Side-chain replacements in a minibinder against a Desulfovibrio tetratricopeptide repeat protein

Target sequence: MASDGDDGRPAVAPGPSASRLPPELAARLEALEAAVRTTPDSAGDWAELGNLLFDAGRVRESIHAYERSLALAPGNADVLTDLGIMYREDKAPQKAVECFRKALAADPRHENALFNVGVVLYTDLGRRDEAVAAWRRLLGVNPHARAPDGRAVAEMVRRLEEPLRRQ

Starting binder sequence: MSRALREIRRYLEEFAKSLDHETLSPSEREFKRDFERYLDRFERDPEGFDLDEFSRSLNKYKLNERLWYRFNRLVSRIRRLFERLRR

In silico complex, binder last:
């Protein structure tokens, strides 16, 4: 298991979202919420709102903000990747893969999309060979790619490709 | 300073500031210190900033998952802005 899957598992029941964020981020979240109410046609503002909601752990609100951003700018690979991560946290791994595929159609060298589609394929869907293929593509783009725990993606792929040594 | 470089500086500064109020593990505190050293290097020589070295050096730290996503989102965003400078 490459990640410990901490989505949806707070140590304590969370309080209001503004009280959980650093003050600067909470103020920025409030400003962006006001901005999208007043001027809802900025794909960039919706994406930033999605980012702050992501950071605050407000998963479904983040999804809605990213979807509004993509309605205005459909081919944004960064937003598609972050939406895919949020769908995974929302227990929708097939939707996550669809988002990562769209991100990779728009930017075939997108490192975060390649890493994360591999994680979902391997960990959530049991599709090992497809995960290894995604991570091999990542290594073609960035041979030094690393997982959140600091482990090299090259080592992850190598371990998955060593079945004969177990004999 | 170009508009892209001003945006890069803003994103780097906002990310550094966001760490001031977080409870950080020992590895994450080292990450923060190195991040701030790279921010200082950017401020002294923005056009000479080595994004690949920055990303590689800082991705060696063990980070909680949300911080790791935030950092790599930052790197992606900065890369797009540097690509604009080259056009």
């Amino acid at each position: 298991m490459a990640s410990d899957g901490d989505d949806g598992r707070p140590a304590v029941a969370p309080g209001p979202s503004a009280s959980r964020l650093p003050p600067e981020l909470a103020a920025r979240l409030e400003a962006l919420e006001a901005a999208v109410r007043t001027t809802p046609d900025s794909a960039g503002d919706w994406a930033e709102l999605g980012n702050l909601l992501f950071d605050a752990g407000r998963v479904r609100e983040s999804i809605h903000a990213y979807e509004r951003s993509l309605a205005l700018a459909p081919g944004n690979a960064d937003v598609l990747t972050d939406l895919g991560i949020m769908y995974r946290e929302d227990k929708a791994p097939q939707k996550a893969v669809e988002c990562f595929r769209k991100a990779l159609a728009a930017d075939p060298r997108h490192e975060n999309a390649l890493f994360n589609v591999g994680v979902v394929l391997y960990t959530d869907l049991g599709r090992r060979d497809e995960a290894v293929a995604a991570w091999r593509r990542l290594l073609g783009v960035n041979p030094h790619a690393r997982a959140p725990d600091g482990r090299a993606v090259a080592e992850m792929v190598r371990r998955l490709e060593e079945p004969l040594r177990r004999q | 300073m170009s508009r892209a470089l001003r945006e890069i500086r803003r994103y780097l500064e906002e990310f550094a500031k966001s760490l001031d109020h977080e409870t950080l593990s020992p590895s994450e505190r080292e990450f923060k210190r190195d991040f701030e050293r790279y921010l200082d290097r950017f401020e002294r020589d923005p056009e000479g900033f080595d994004l690949d070295e920055f990303s590689r050096s800082l991705n060696k730290y063990k980070l909680n998952e949300r911080l790791w996503y935030r950092f790599n989102r930052l790197v992606s965003r900065i890369r797009r802005l540097f690509e604009r400078l080259r056009r």

The site on this tetratricopeptide repeat protein spans several helices and their loops. It includes the acidic Asp55, Asp78 and Asp82, the nonpolar Phe54, Ile85 and Phe115, and a loop running from Asn142 to Gly150. The 87-residue binder initially lays its fourth helix across these helices, sets its third helix and the following turn against that loop, and reaches target Pro22 to Arg28 with its first helix. All structures and effects on binding described here are computed, and none is measured. Each step modifies the running best, initially the starting design, and is compared with it.

The first step, R66K/R73Q, makes predicted binding much weaker. On the binder's fourth helix, Arg66 had hydrogen-bonded to the backbone of target Phe54 and paired with Glu89, while Arg73 engaged target Asn51, Asp55 and Asp82. The variant has no reliable bound structure. Glutamine lacks the charge and lysine the broad hydrogen-bonding head of arginine, so either replacement could be responsible.

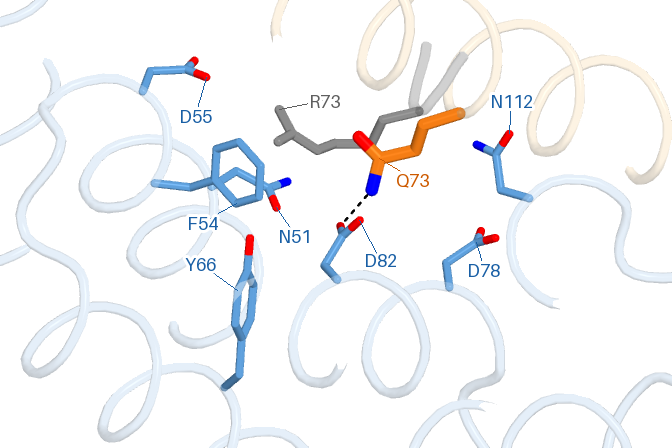
R73Q near target Asn51, Asp55 and Asp82, with the old side chain gray, the new one orange and target residues blue. The close-ups each come from a single predicted structure, whose polar contacts are dashed; a bond that most other predictions lack is treated as absent in the text.

R56K/Y69R/R73L is expected to hurt greatly. Binder Arg56, in the third helix, had rested on target His144, and binder Tyr69, in the fourth, had lain against target Phe54 and Ile85 while hydrogen-bonding to Asn116. The variant cannot be placed with confidence, plausibly because it brings charge to a nonpolar patch and leucine to an acidic one.

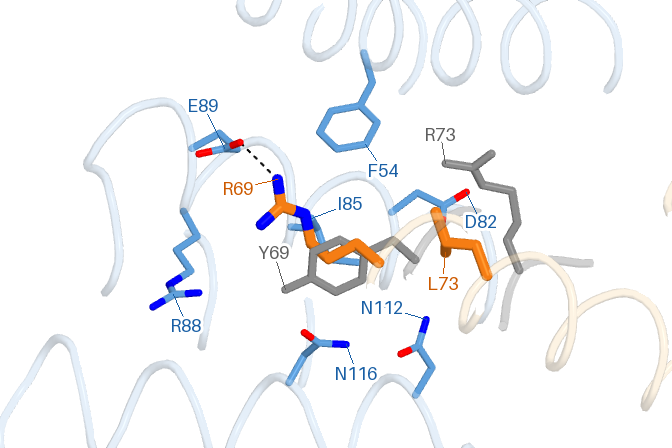
Y69R/R73L among target Phe54, Asp82, Ile85 and Asn116.

With K60W/Y69I, predicted binding is again far weaker, and the docking is uncertain. Binder Lys60, in the third helix, had leaned on target Arg146, where tryptophan may be too bulky. Isoleucine at binder position 69 stays nonpolar but cannot supply tyrosine's hydrogen bond to target Asn116.

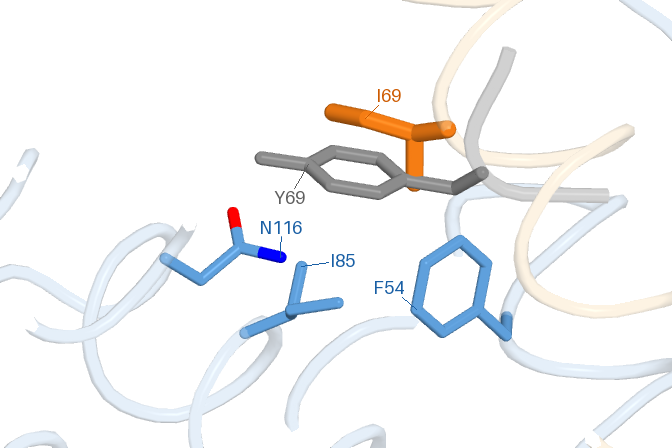
Y69I beside target Phe54, Ile85 and Asn116.

Y61F/N72D also weakens predicted binding sharply. Binder Tyr61, in the turn before the fourth helix, only grazed target Pro148 and Gly150, and phenylalanine still grazes Pro148. Binder Asp72 hydrogen-bonds to target Asn112, as Asn72 did through a backbone contact. Elsewhere, binder Glu14, Lys17 and Glu65 lose hold of target Arg28, Glu24 and Pro148, respectively. The added negative charge may suit this acidic region poorly, though the local contacts explain little.

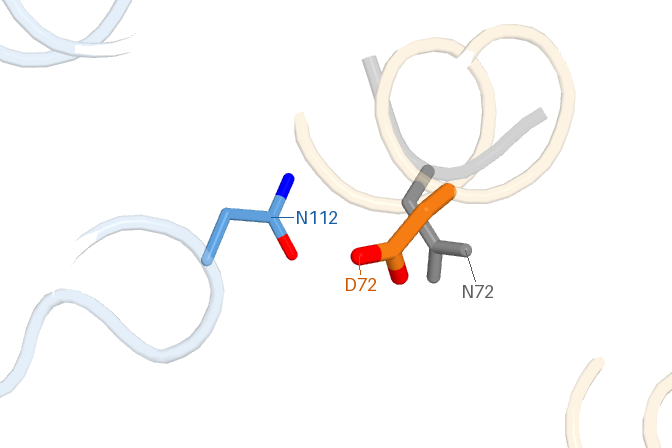
N72D next to target Asn112.

N72T/S76R leaves predicted binding essentially unchanged. In the fourth helix, binder Thr72 maintains a hydrogen bond to target Asn112, and Arg76 turns serine's marginal contact into salt bridges with target Asp78 and Asp82 and packing against His110. The loss of the bridge from binder Glu14 to target Arg28 may offset these gains. The starting design remains the running best.

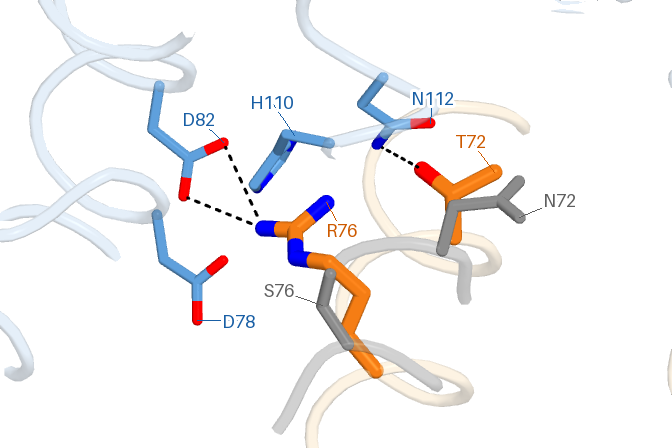
N72T/S76R with target Asp78, Asp82, His110 and Asn112.

The step K60Q/Y61E is expected to hurt considerably and yields no dependable complex. Binder Lys60 had contacted target Arg146, but Tyr61 hardly reached the target, so lost contacts account poorly for the result. Replacing an aromatic ring with a carboxylate might disturb the binder's own turn.

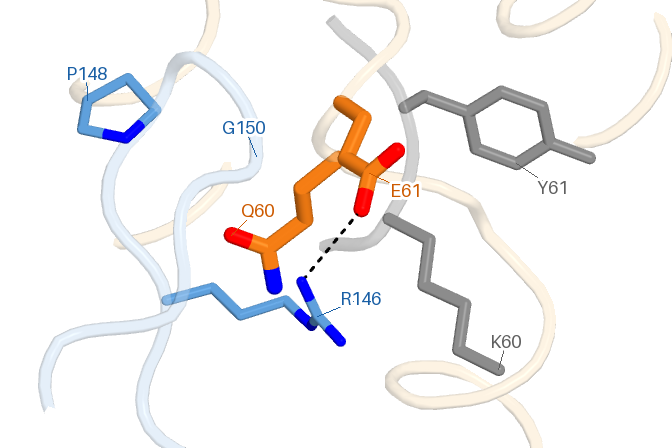
K60Q/Y61E near target Arg146, Pro148 and Gly150.

Predicted binding is much weaker for R73F/R80E, whose position on the target is unresolved. Binder Arg80, farther along the fourth helix than Arg73, had formed salt bridges with target Asp78 and Asp107. Glutamate would be repelled there, and phenylalanine at position 73 cannot pair with target Asp55 or Asp82.

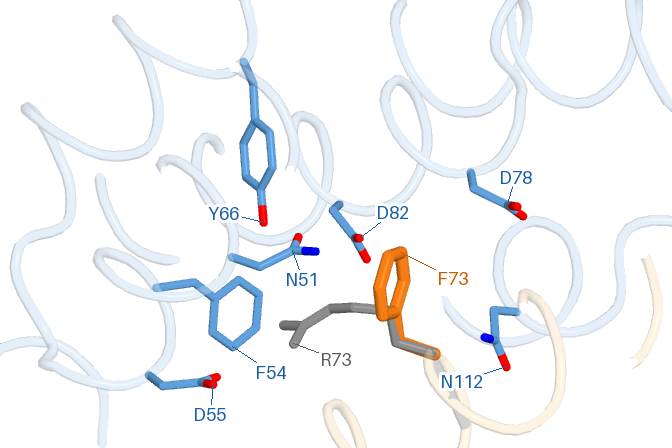
R73F laid onto the earlier design's pose, near target Asn51, Asp55 and Asp82.

N59A/R70E/R73K gives far weaker predicted binding, again without a trustworthy structure. Binder Asn59, in the third helix, only brushed target Arg146 and Gly150, whereas Arg70, in the fourth, paired with target Asp55. Charge reversal at position 70 is a likely cause, which leaves open whether lysine alone could serve at position 73.

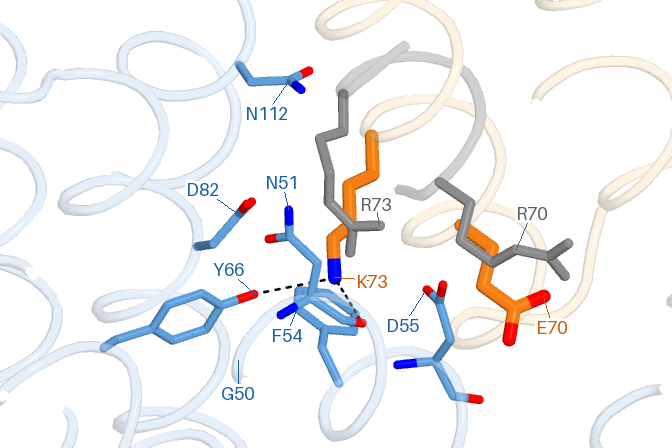
R70E/R73K around target Asn51, Asp55 and Asp82.

After H21Y/K60E, predicted binding is stronger, and the variant becomes the running best. In the first helix, binder Tyr21 reproduces histidine's packing on target Pro22 and its hydrogen bond to Glu24. Binder Glu60 still lies against target Arg146, but now forms a salt bridge where lysine presented a like charge. That pairing is the more evident explanation, although the larger ring may contribute.

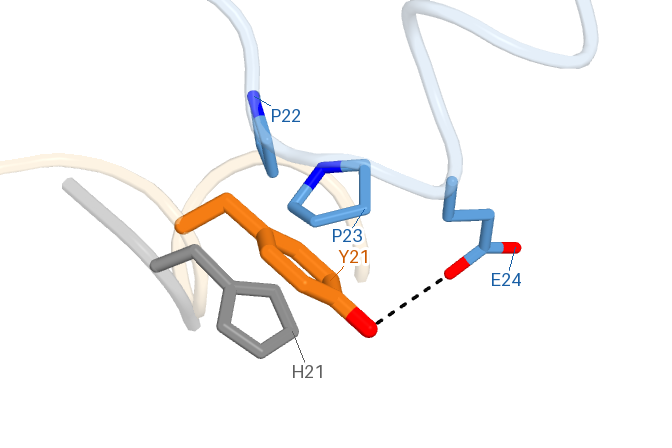
H21Y beside target Pro22, Pro23 and Glu24.

K62N/R66N/Y69E is expected to hurt severely, and no convincing complex emerges. Binder Lys62, in the turn, had rested on target Asp149, and Arg66 had paired with target Glu89. Asparagines remove those favorable charges, while glutamate at binder position 69 would bring a carboxylate against target Phe54 and Ile85.

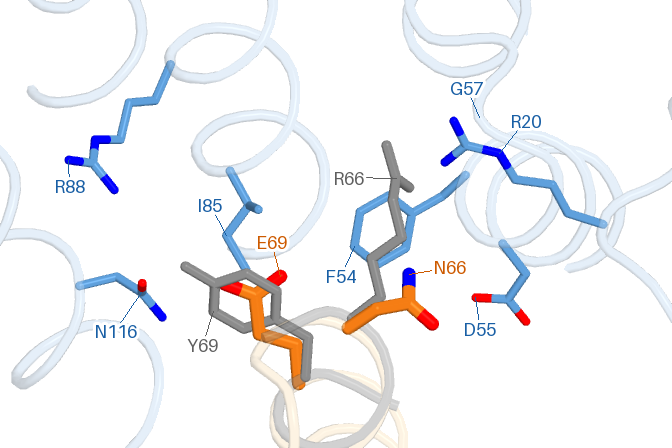
R66N/Y69E near target Phe54, Asp55, Ile85 and Asn116.

K17L/E65I/R80K makes predicted binding weaker. Binder Leu17, like the lysine it replaces in the first helix, scarcely meets the target. In the fourth helix, Ile65 loosens the contact that glutamate made with target Pro148, and Lys80 keeps the salt bridge to target Asp78 but not to Asp107. Arginine's longer, broader side chain may be better at spanning these aspartates.

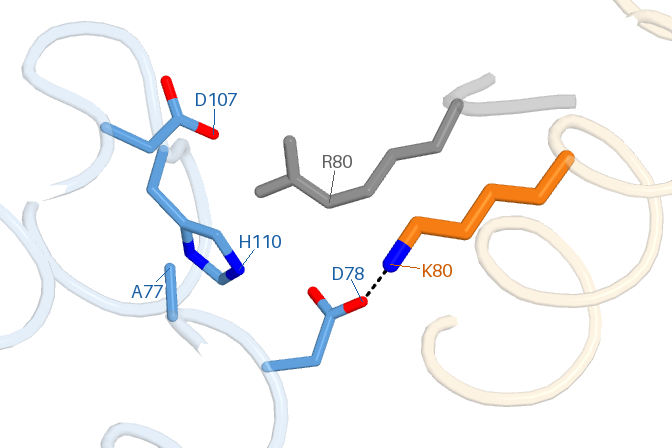
R80K with target Asp78, Asp107 and His110.

The pair E14D/W68F is expected to help, and both replacements are carried forward. Binder Glu14 had by now only a faint contact with target Arg28, whereas Asp14 settles against target Leu25. In the fourth helix, Phe68 retains tryptophan's contacts with target Phe115, Ala147 and Pro148 and adds Arg146. Binder Ser18 and Asn59 now pack against target Pro22 and Arg146, respectively, and Tyr69 shifts its hydrogen bond from target Asn116 to Arg88. The smaller side chains may allow a closer fit, though their contributions cannot be separated.

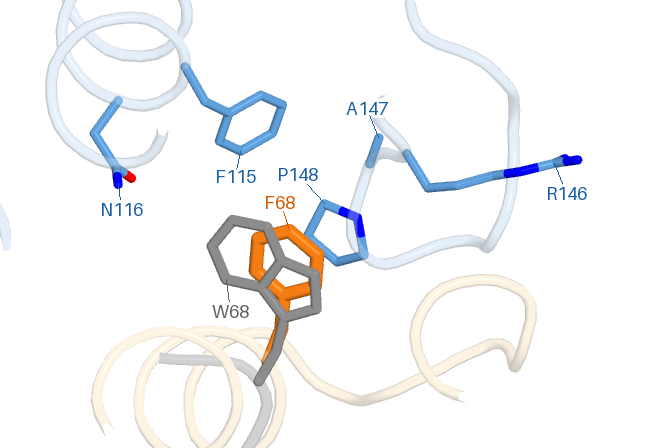
W68F among target Phe115, Arg146, Ala147 and Pro148.

Predicted binding becomes far weaker with R56K/R80I. Binder Lys56 rests on target His144 much as arginine did, but Ile80 gives up the salt bridges to target Asp78 and Asp107 and only skims Asp78. Binder Tyr69 also returns its hydrogen bond to target Asn116. The missing charge at position 80 is the likeliest cause.

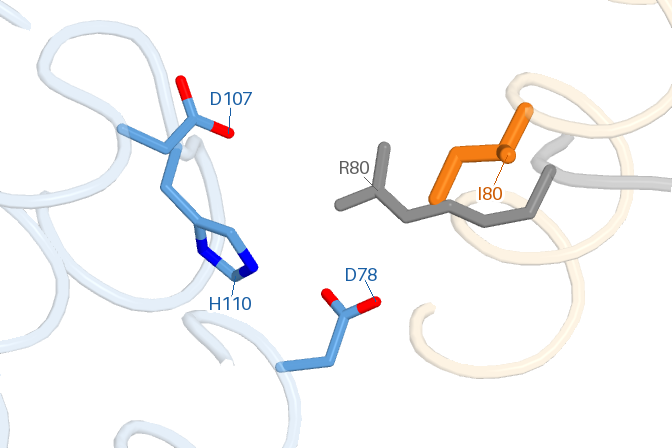
R80I near target Asp78, Asp107 and His110.

E60D/F68L/R70S is expected to hurt badly and leaves the binding mode uncertain. Aspartate may be too short to preserve binder Glu60's bridge to target Arg146, leucine lacks the flat ring that Phe68 set against target Phe115 and Pro148, and serine cannot replace Arg70's charge beside target Asp55.

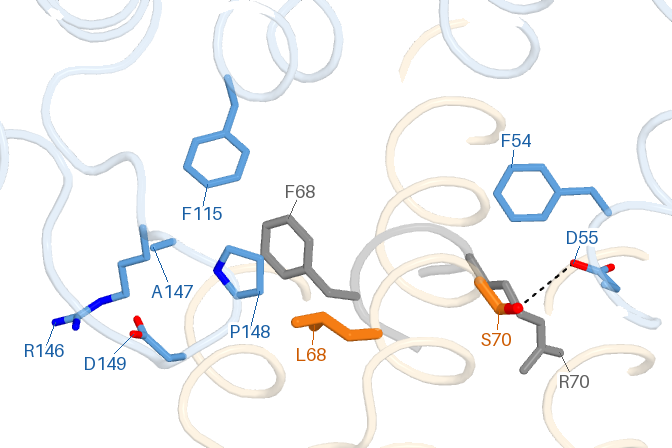
F68L/R70S with target Asp55, Phe115, Arg146 and Pro148.

For E65Q/F68V, predicted binding is likewise much weaker, with no well-defined complex. In the running best, binder Glu65 pairs with target Arg88 and lies against Pro148. Glutamine preserves its shape but not its charge, and valine at binder position 68 probably underfills the space between target Phe115 and Pro148.

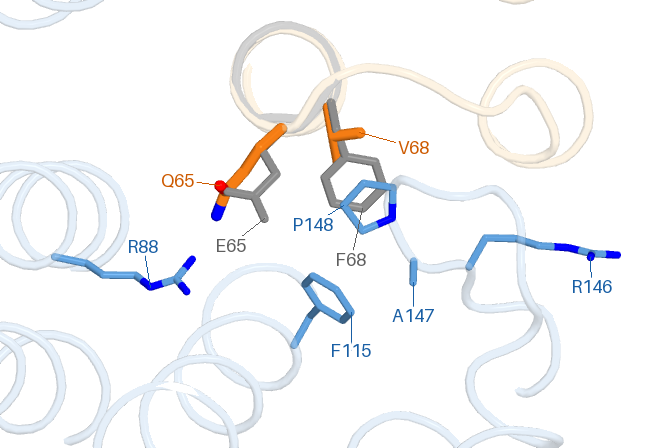
E65Q/F68V laid onto the earlier design's pose, near target Arg88, Phe115 and Pro148.

N72I/R80D weakens predicted binding by a wide margin. Binder Ile72 packs against target Asn112 without the earlier hydrogen bond, and Asp80 puts a like charge beside target Asp78, where arginine had been attracted. Although binder Tyr69 gains contact with target Asn116, the third helix loses its grip on target His144 and Arg146, suggesting that the disturbance spreads across the interface.

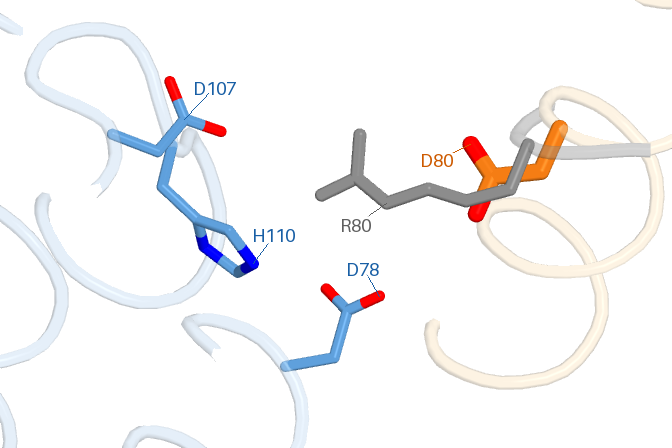
R80D beside target Asp78, Asp107 and His110.

K17L/R56N/Y69Q gives stronger predicted binding and becomes the running best. Binder Leu17 packs against target Pro22 and Glu24, which lysine only brushed, and Asn56 keeps the contact with target His144 while adding a hydrogen bond to Asn142. Binder Gln69 gives up tyrosine's contacts with target Phe54 and Arg88, but stays on Ile85 and hydrogen-bonds to Asn116. An aromatic ring is thus dispensable here, and a neutral side chain able to hydrogen-bond may be what matters. Leu17 also appeared in an unfavorable step, so its own effect is unclear.

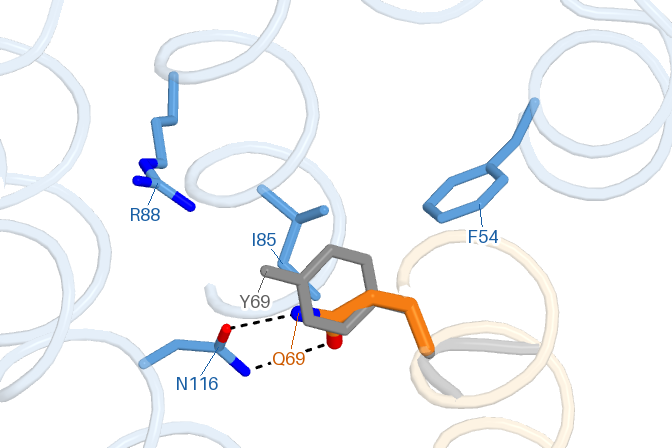
Y69Q among target Phe54, Ile85, Arg88 and Asn116.

T23I/N59H is expected to hurt substantially. Binder position 23, in the loop after the first helix, makes no lasting target contact with either side chain, and His59 rests on target Arg146 as asparagine did. Binder Arg10 loses a salt bridge to target Glu48 and Asn56 its hydrogen bond to target Asn142, while bonding around target Asn112 rearranges and binder Glu60 gains packing on target Arg146. These shifts do not clearly explain so large a loss.

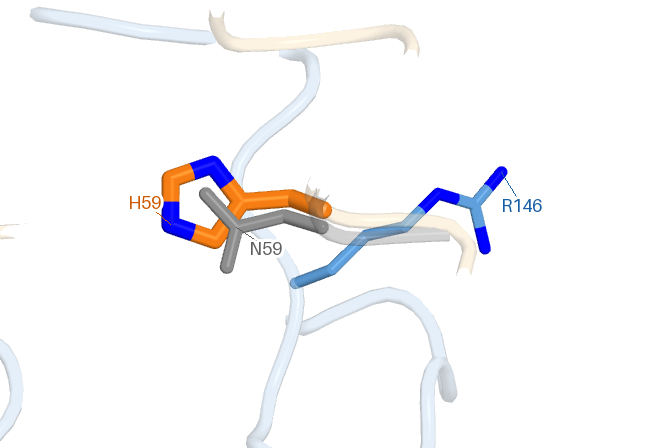
N59H next to target Arg146.

The best design overall therefore carries E14D/K17L/H21Y/R56N/K60E/W68F/Y69Q. Its interface is modelled with confidence, and its predicted binding is far stronger than that of the starting design.

Final binder sequence: MSRALREIRRYLEDFALSLDYETLSPSEREFKRDFERYLDRFERDPEGFDLDEFSNSLNEYKLNERLFQRFNRLVSRIRRLFERLRR

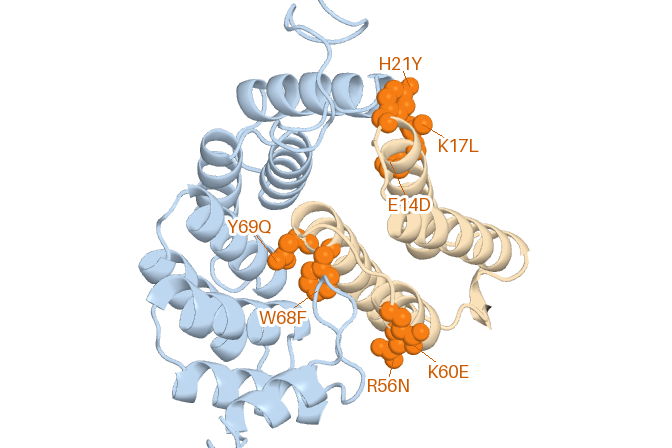
The whole final complex, with the target pale blue, the binder pale orange and side chains that differ from the start as orange spheres.

The predictions favor a binder whose fourth helix presents arginines at positions 70, 73 and 80 to the target's acidic surface around Asp55, Asp82 and Asp78. Every step that replaced one of them fared worse, as did those replacing binder Arg66, though always alongside other replacements. The same helix appears to need an aromatic ring at position 68, with phenylalanine fitting against target Phe115 and Pro148, and neutral hydrogen-bonding side chains at positions 69 and 72, facing target Asn116 and Asn112.

At the target's loop, the favored arrangement has binder Glu60 opposite Arg146, binder Asn56 near Asn142 and His144, and binder Glu65 against Pro148, which also hydrogen-bonds to the backbone of binder Leu63. On the first helix, Asp14 pairs with target Arg28, while Leu17 and Tyr21 cover target Pro22. The predictions argue against acidic or nonpolar side chains facing the target's aspartates, aliphatic side chains at position 68, and charge at position 69. They also caution against assuming that lightly contacting binder residues, such as Tyr61, can be replaced freely.